# Editing a minibinder against Legionella spermidine synthase

The target is spermidine synthase from Legionella, possibly a single domain of it: MWKTLAGQCIFATPNGAKVHQNLFYRWLTLGSDSLQSMINRRNPAKPGLSYIKHLTFAVRTQPADCCLLGLGGAGVAHALAPLFPSLSMLAVENNPEVIHIAYKYFMAGEIKNLHVLQEDANLFVQQHTRRYHHVLLDLYEAHSFPSHCNTPKFFNACYNLLYKNGILAVNLANINEHWSIFRHIHTQFNGNLIALPVKNTANLIILACRTATLSPYLETLRKSGELKKLFWEPRWGHVAEI

The starting design is a helical minibinder of 78 residues: SVVDEVRSVLKDSGLLTEKAESILEDAAETGDIEDMYDDLMDELDYIADHSEYDVYDEVEEAMEKTAKLVIADHKANQ

In silico complex, binder last:
Amino acid sequence: MWKTLAGQCIFATPNGAKVHQNLFYRWLTLGSDSLQSMINRRNPAKPGLSYIKHLTFAVRTQPADCCLLGLGGAGVAHALAPLFPSLSMLAVENNPEVIHIAYKYFMAGEIKNLHVLQEDANLFVQQHTRRYHHVLLDLYEAHSFPSHCNTPKFFNACYNLLYKNGILAVNLANINEHWSIFRHIHTQFNGNLIALPVKNTANLIILACRTATLSPYLETLRKSGELKKLFWEPRWGHVAEI
Amino acid sequence: SVVDEVRSVLKDSGLLTEKAESILEDAAETGDIEDMYDDLMDELDYIADHSEYDVYDEVEEAMEKTAKLVIADHKANQ
Repeated sequence: MWKTLAGQCIFATPNGAKVHQNLFYRWLTLGSDSLQSMINRRNPAKPGLSYIKHLTFAVRTQPADCCLLGLGGAGVAHALAPLFPSLSMLAVENNPEVIHIAYKYFMAGEIKNLHVLQEDANLFVQQHTRRYHHVLLDLYEAHSFPSHCNTPKFFNACYNLLYKNGILAVNLANINEHWSIFRHIHTQFNGNLIALPVKNTANLIILACRTATLSPYLETLRKSGELKKLFWEPRWGHVAEI
Repeated sequence: SVVDEVRSVLKDSGLLTEKAESILEDAAETGDIEDMYDDLMDELDYIADHSEYDVYDEVEEAMEKTAKLVIADHKANQ
């Protein structure tokens, strides 16, 4: 990863969270070498990690209020806020160290349309306090998707958190877990989903639509101007590239 | 100069587009190497997004070489 060249550690916690920076980038790791978040210091709205483009694609196509499950270094919020300043974003983050880091080192306080709630994502979605058109899931800690969120019950709650025709966007960051998590989403959304591989990374983004019929959403994506490919693959179903 | 070194990286990689040359010329005139970096990274992202798989490695290598040159130039001028 060339963006981390000549990085200097500027903050560390006893729990293994570290913030590094160089001239252009600042990034967060959570006890492993895996990059959890990266901000472009001169232009925070330009994603440091390539998967953010794919994870935000549904929102950029149909802008509406978002629930972000996982905050990290606020990469999703930074990417969306300048494009859609009237769009409200609620980020749910369990780790108070991550929240502190996002505000102190990742400019989260500059994002006027972002609100942060300290809460466990699984508990949050079970409460069903309101609905959203977009729920974005970016929950990786170190190498793994949290096991208590990798359940049919969790994805059922995510489904119920959406308005009709709402979109769940999921970041799958560990290639060994992609299929098992994908199957939970596929079952809950009755196969109304699109897989978005992130070129030259391990990331796979799943867009799952709360709908009876996916075709109108596929047409919306075709009209976005970003869609390079859309095809059917027997194992994964609809697969798109942007 | 660092501008000339970066031009050589892009030329050798086959990525010296008209827009990339314009960015380099502006930087040579203004001396703003950090703006040059930002604008070139945007152009290289554009090239990668609009080409077949066969240029990804070339773009990534050019980005890495450019970043190394700019970081080294910045350290030398501190």

The site has two kinds of surface. Target residues W2, L5, L23, F24 and Y25 form a largely hydrophobic patch, while target R42, K46, K53 and K228 supply positive charge. Most of these sit in loops, as does the target's polar N200. The binder meets them with helices 3 and 4.

All structures and binding effects here come from computation, and none has been checked by experiment. Each candidate is made from the running best, initially the starting design, and its edits carry forward only if it comes out ahead.

## 1. M63F

Binder M63, in helix 4, rests against target W2. What happens with an aromatic ring in its place?

Prediction: Computed binding goes down sharply. F63 still touches W2, but binder Y37 loses its hydrogen bond to target Y25. The rigid ring may fit poorly where a flexible chain can adapt.

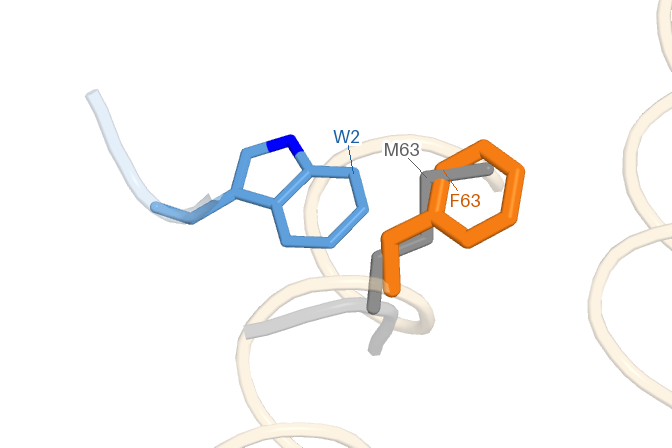
M63F beside target W2, with the old side chain in gray, the new one in orange and the target residue in blue. Here and below, any dashes link polar atoms that lie close in one sampled model; the description keeps to bonds found in a majority of the models.

## 2. M41S, D49P, Y56E and I71L

In binder helix 3, M41 touches target W2, while D49 pairs with target K53 and shares a backbone hydrogen bond with K228. In helix 4, Y56 lies against target N200, and I71 grazes target L5, A6 and L23. How does changing all four play out?

Prediction: The candidate comes out behind. S41 hydrogen-bonds to target K46, E56 pairs with target K228, and L71 settles against target L23, but P49 has no lasting contact. The losses at binder positions 41 and 49 may outweigh these gains, and proline may strain the helix.

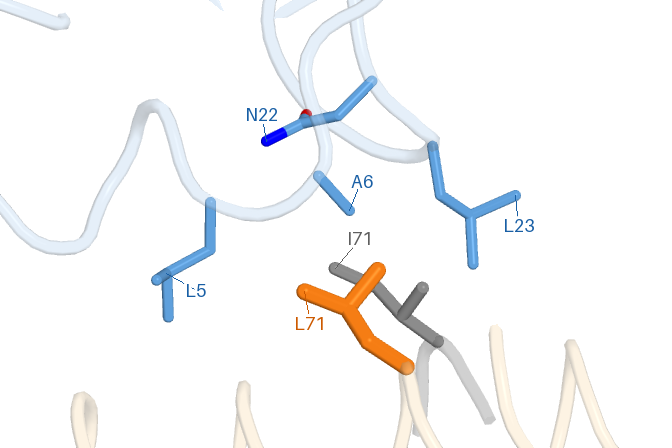
I71L with target L5, A6, N22 and L23.

## 3. Y56S

Binder Y56 leans on target N200. What does shrinking it to serine do?

Prediction: Computed binding stays about level. S56 hydrogen-bonds to target K199 instead, so either the ring contributes little or the new bond makes up for it.

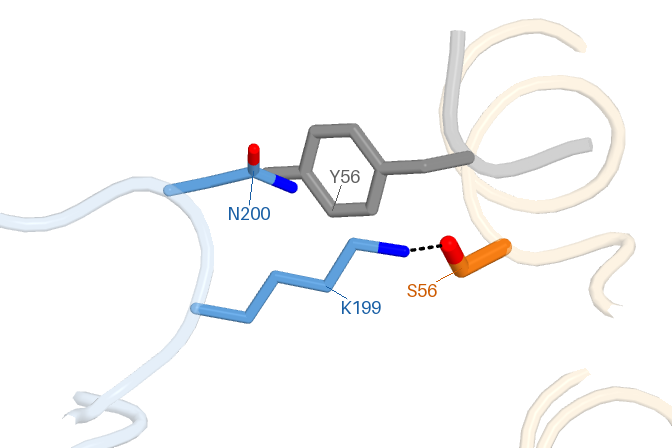
Y56S with target K199 and N200.

## 4. Y37A

Binder Y37, in helix 3, lies against target F24 and hydrogen-bonds to target Y25. How does alanine compare?

Prediction: Computed binding is essentially unchanged. A37 still touches F24, and binder I71 joins it there, perhaps offsetting the lost hydrogen bonds to target Y25 and from binder E60 to target W2.

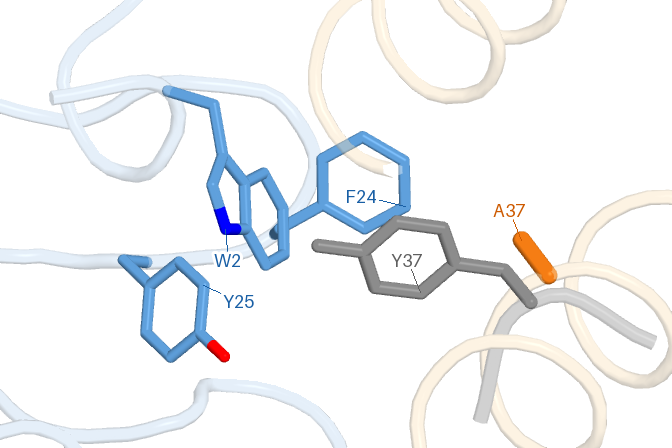
Y37A with target W2, F24 and Y25.

## 5. Y53S

Binder Y53 sits in a loop and makes no consistent contact with the target. Does serine change anything?

Prediction: The two designs come out about even. S53 also stays off the interface, which probably explains the tie.

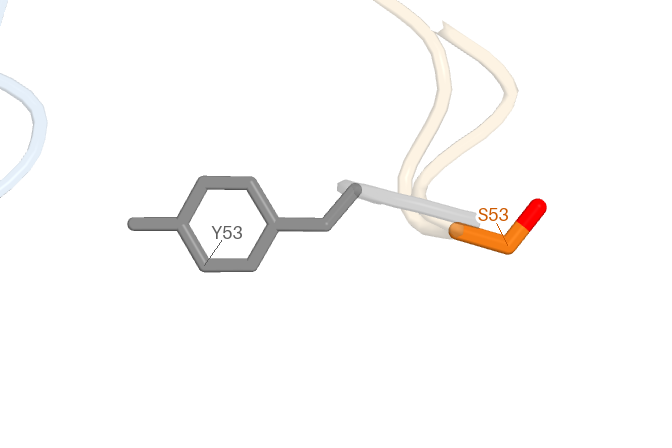
Y53S, with the old binder laid onto the new pose and no target residue close enough to draw.

## 6. D45L and Y56L

Binder D45, in helix 3, forms a salt bridge with target K46, and binder Y56 touches target N200. What if both become leucine?

Prediction: The pair is predicted to impair binding severely, and the binder can no longer be placed reliably on the target. Losing the charge opposite K46 is a plausible cause, although neither edit is tested alone.

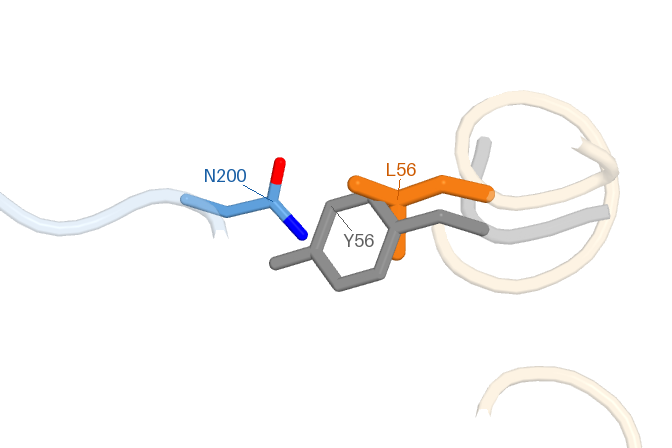
Y56L with target N200.

## 7. Y37L

Binder Y37 contacts target F24 and Y25. How does a branched aliphatic side chain fare here?

Prediction: Computed binding goes down. L37 and binder I71 both touch F24, but binder D45, D49 and E60 lose their polar links to target K46, K53 and W2, respectively. Since alanine is tolerated, the trouble may be leucine's shape shifting the binder more than the missing ring.

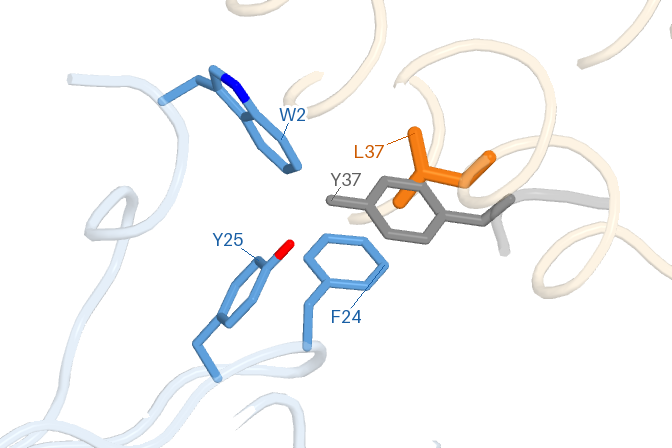
Y37L with target W2, F24 and Y25.

## 8. D42L, Y56K, M63G and K68N

Binder D42, in helix 3, pairs with target K46. Along helix 4, Y56, M63 and K68 touch target N200, W2 and L5, respectively. What comes of replacing them together?

Prediction: This candidate comes out far behind, with no dependable bound arrangement. Leucine cannot form the salt bridge, and glycine removes a side chain while tending to loosen helices. Either could contribute, as could the other edits.

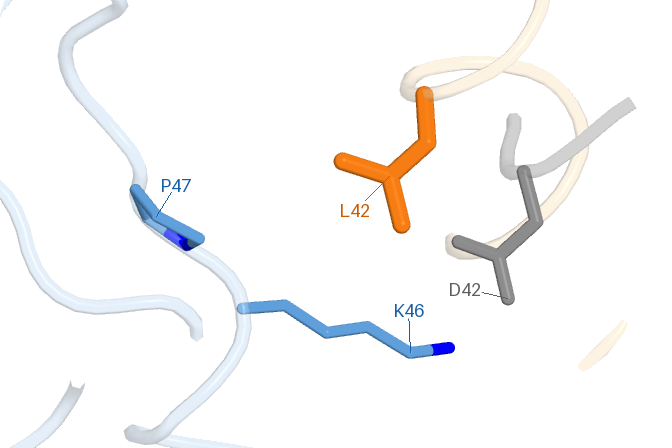
D42L with target K46 and P47.

## 9. D38A

Binder D38, in helix 3, lies against target R42 and forms a salt bridge with it. What is the effect of trimming it to alanine?

Prediction: The edit is predicted to impair binding. A38 hardly reaches R42, and the hydrogen bond from binder Y37 to target Y25 disappears. The carboxylate appears to be a useful anchor on the arginine.

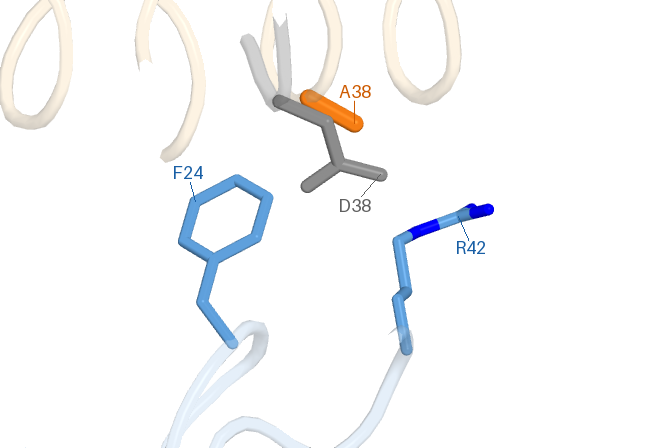
D38A with target F24 and R42.

## 10. D49N and H50R

Binder D49 engages target K53 and K228, while its helix 3 neighbor H50 has no regular partner. How does a more positive pair do?

Prediction: Computed binding goes down. N49 keeps the backbone hydrogen bond to K228 but loses the salt bridge to K53, and R50 finds no stable contact. The shift in charge probably sits badly with the target's lysines.

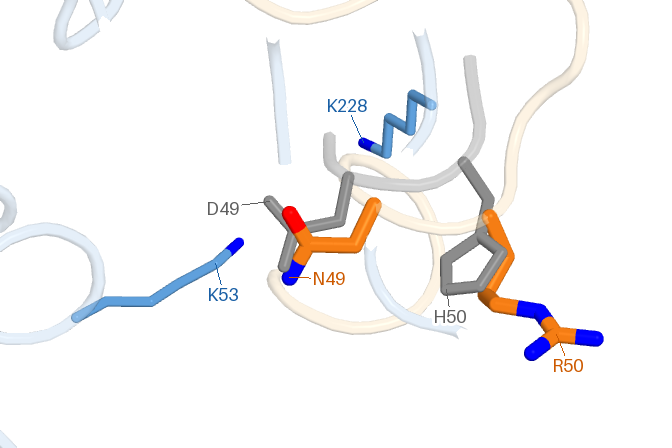
D49N and H50R with target K53 and K228.

## 11. A67P

Binder A67, in helix 4, sits against target W2. What does proline do here?

Prediction: Computed binding goes down steeply, and the binder's placement becomes uncertain. Proline lacks the backbone hydrogen that a helix relies on, so it likely distorts the stretch facing W2.

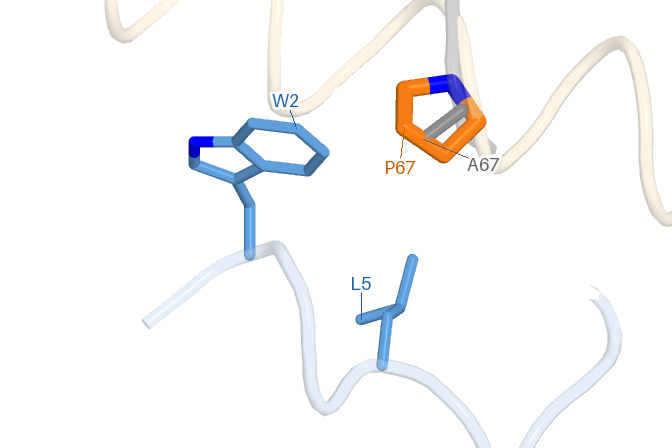
A67P with target W2 and L5.

## 12. D42R and V70I

Binder D42 pairs with target K46, and V70, in helix 4, touches target F24. What follows from reversing one charge and enlarging the valine?

Prediction: The candidate lands far behind the running best. I70 still touches F24, but the binder's new arginine only brushes K46, and binder D49 loses its bridge to target K53. Charge repulsion is the likelier culprit, though the edits are not separated.

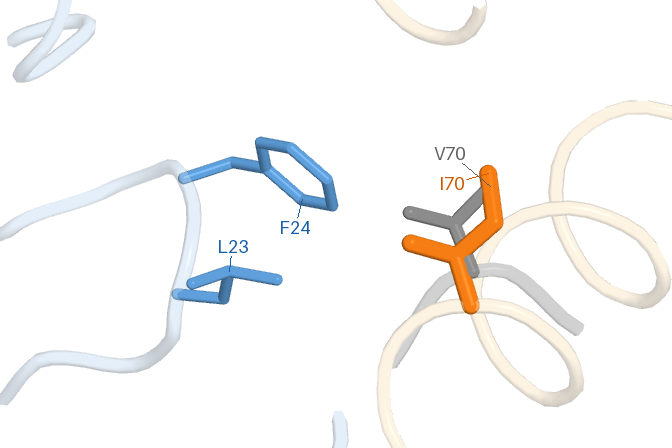
V70I with target L23 and F24.

## 13. Y37L, H50Y, Y53P and Y56R

Binder Y37 meets target F24 and Y25, and binder Y56 meets target N200. Neither H50 nor Y53 holds a contact with the target. Where does this combination land?

Prediction: It is predicted to impair binding greatly. Y50 gains a hydrogen bond to target K228 and L37 stays on F24, but R56 only skims N200 and P53 has no partner. The polar links lost with Y37L alone vanish again, suggesting that this edit accounts for part of the drop.

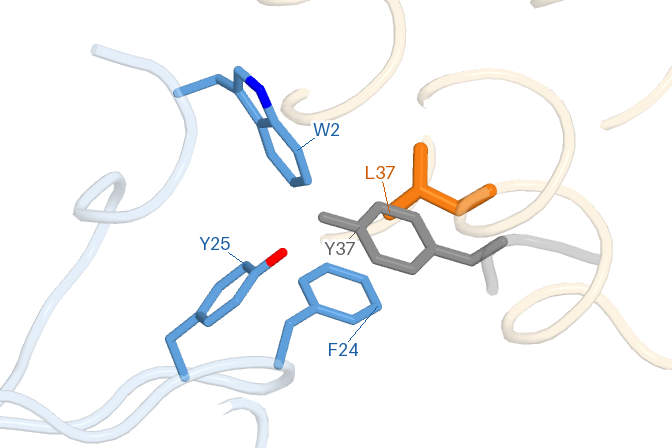
Y37L with target W2, F24 and Y25.

## 14. Y53F and M63D

Binder Y53 lies off the interface, while binder M63 rests on target W2. How do phenylalanine in the loop and aspartate in the helix fare?

Prediction: Computed binding goes far down, and no trustworthy complex emerges. Because position 53 tolerates serine, suspicion falls on D63, whose short side chain would hold a negative charge close to the tryptophan ring.

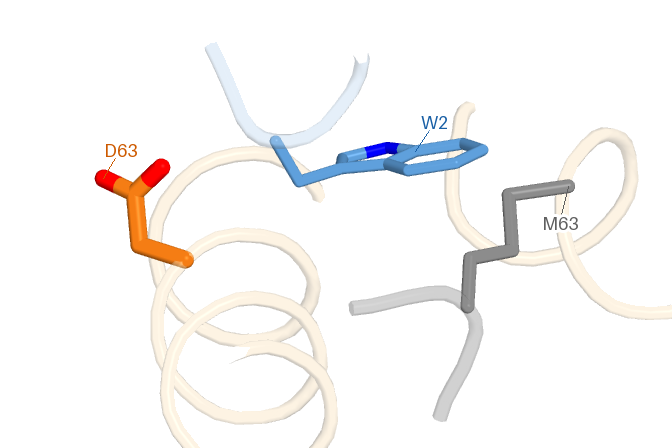
M63D with target W2, the variant laid onto the earlier design's pose.

## 15. E34L

Binder E34, in helix 3, lies along target R42 and forms a salt bridge with it. What happens when leucine replaces the acid?

Prediction: Computed binding goes up, making this candidate the running best. L34 stays against R42 and also reaches target F24. The added hydrophobic contact seems worth more than the salt bridge, perhaps because binder D35 and D38 still pair with the arginine.

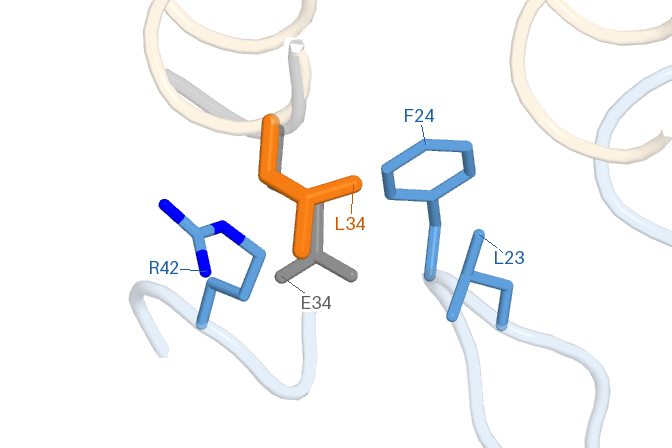
E34L with target L23, F24 and R42.

## 16. Y37F and A48E

With E34L in place, binder Y37 still contacts target F24 and Y25, while A48, in helix 3, has no lasting partner. What does removing a hydroxyl and adding an acid do?

Prediction: The candidate comes out ahead, and both edits join the running best. F37 touches target W2 and F24, E48 grazes target N200, and binder L34 shifts from target F24 to L23. The hydrogen bonds to Y25 and from binder E60 to W2 are lost. A nonpolar ring may suit the two aromatics better, but E48 could also help near this positive surface.

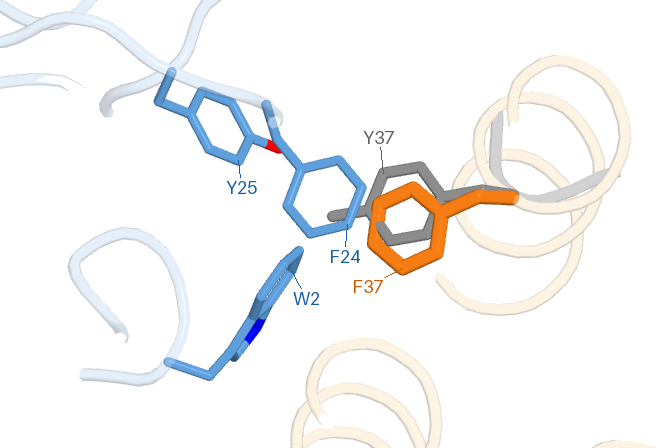
Y37F with target W2, F24 and Y25.

## 17. D35E

Binder D35, in helix 3, forms a salt bridge with target R42. Does the length of the acid matter?

Prediction: Computed binding holds roughly steady, so D35 stays. E35 makes only glancing contact with R42, suggesting that this particular bridge contributes little.

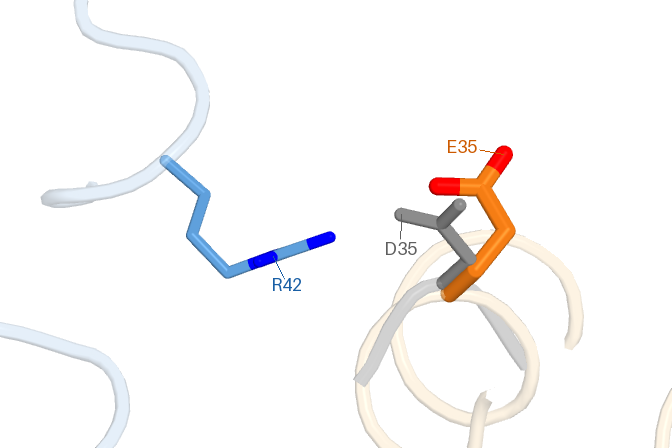
D35E with target R42.

## 18. S13A, M63K, A67L and K75E

Binder M63 and A67 both touch target W2. S13, in helix 1, and K75, in helix 4, make no sustained contact with the target. How do these four edits fare together?

Prediction: They are predicted to improve binding, and all carry forward. L67 spans target W2, L5 and F24, while K63 stays against W2, plausibly through its long, flexible chain. Binder L34 regains target F24 as binder I71 leaves it, and binder E60 recovers its hydrogen bond to W2. Fuller coverage of the patch by leucine is an appealing explanation, but no single edit can be credited.

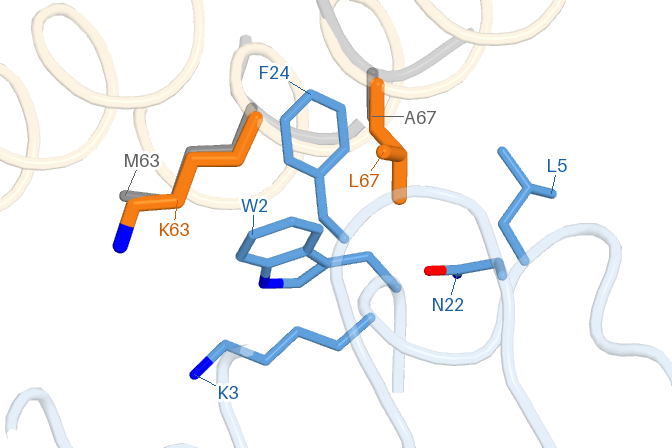
A67L and M63K with target W2, K3, L5, N22 and F24.

## The overall best

The best design carries S13A, E34L, Y37F, A48E, M63K, A67L and K75E. It comes out far ahead of the start in the prediction, with a confidently modeled interface.

Its sequence is: SVVDEVRSVLKDAGLLTEKAESILEDAAETGDILDMFDDLMDELDYIEDHSEYDVYDEVEEAKEKTLKLVIADHEANQ

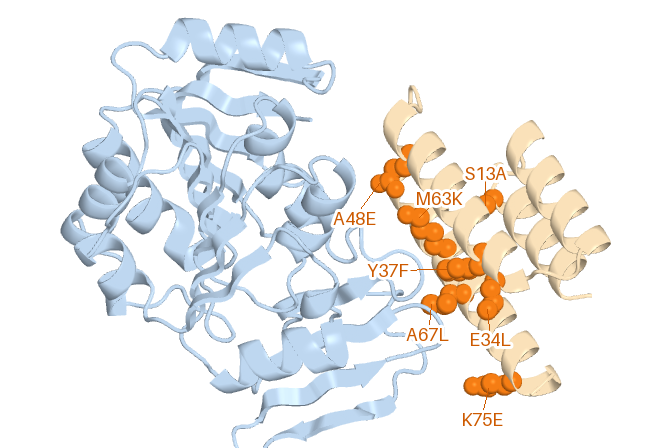
The whole final complex, with the target in pale blue, the binder in pale orange and the side chains that differ from the start as orange spheres.

## What this target wants from a binder

The predictions favor broad nonpolar coverage of target W2, L5, L23 and F24. On the binder, that means leucine at 34 and, in the combinations tried, phenylalanine at 37 and leucine at 67, supported by M41, V70 and I71. Binder position 63 appears to prefer a long, flexible side chain such as methionine or lysine.

They also favor acids along helix 3. Binder D38 pairs with target R42, binder D42 and D45 with target K46, and binder D49 with a target lysine, K53 at the start and K228 in the final design. There is more freedom at binder positions 53 and 56, which accept serine, and at 35, which accepts glutamate.

The binder edits to avoid, by these predictions, are proline at 67, phenylalanine at 63, leucine at 37 and alanine at 38. Combined edits also argue, less directly, against glycine or aspartate at 63 and against giving up the negative charge at 42, 45 or 49.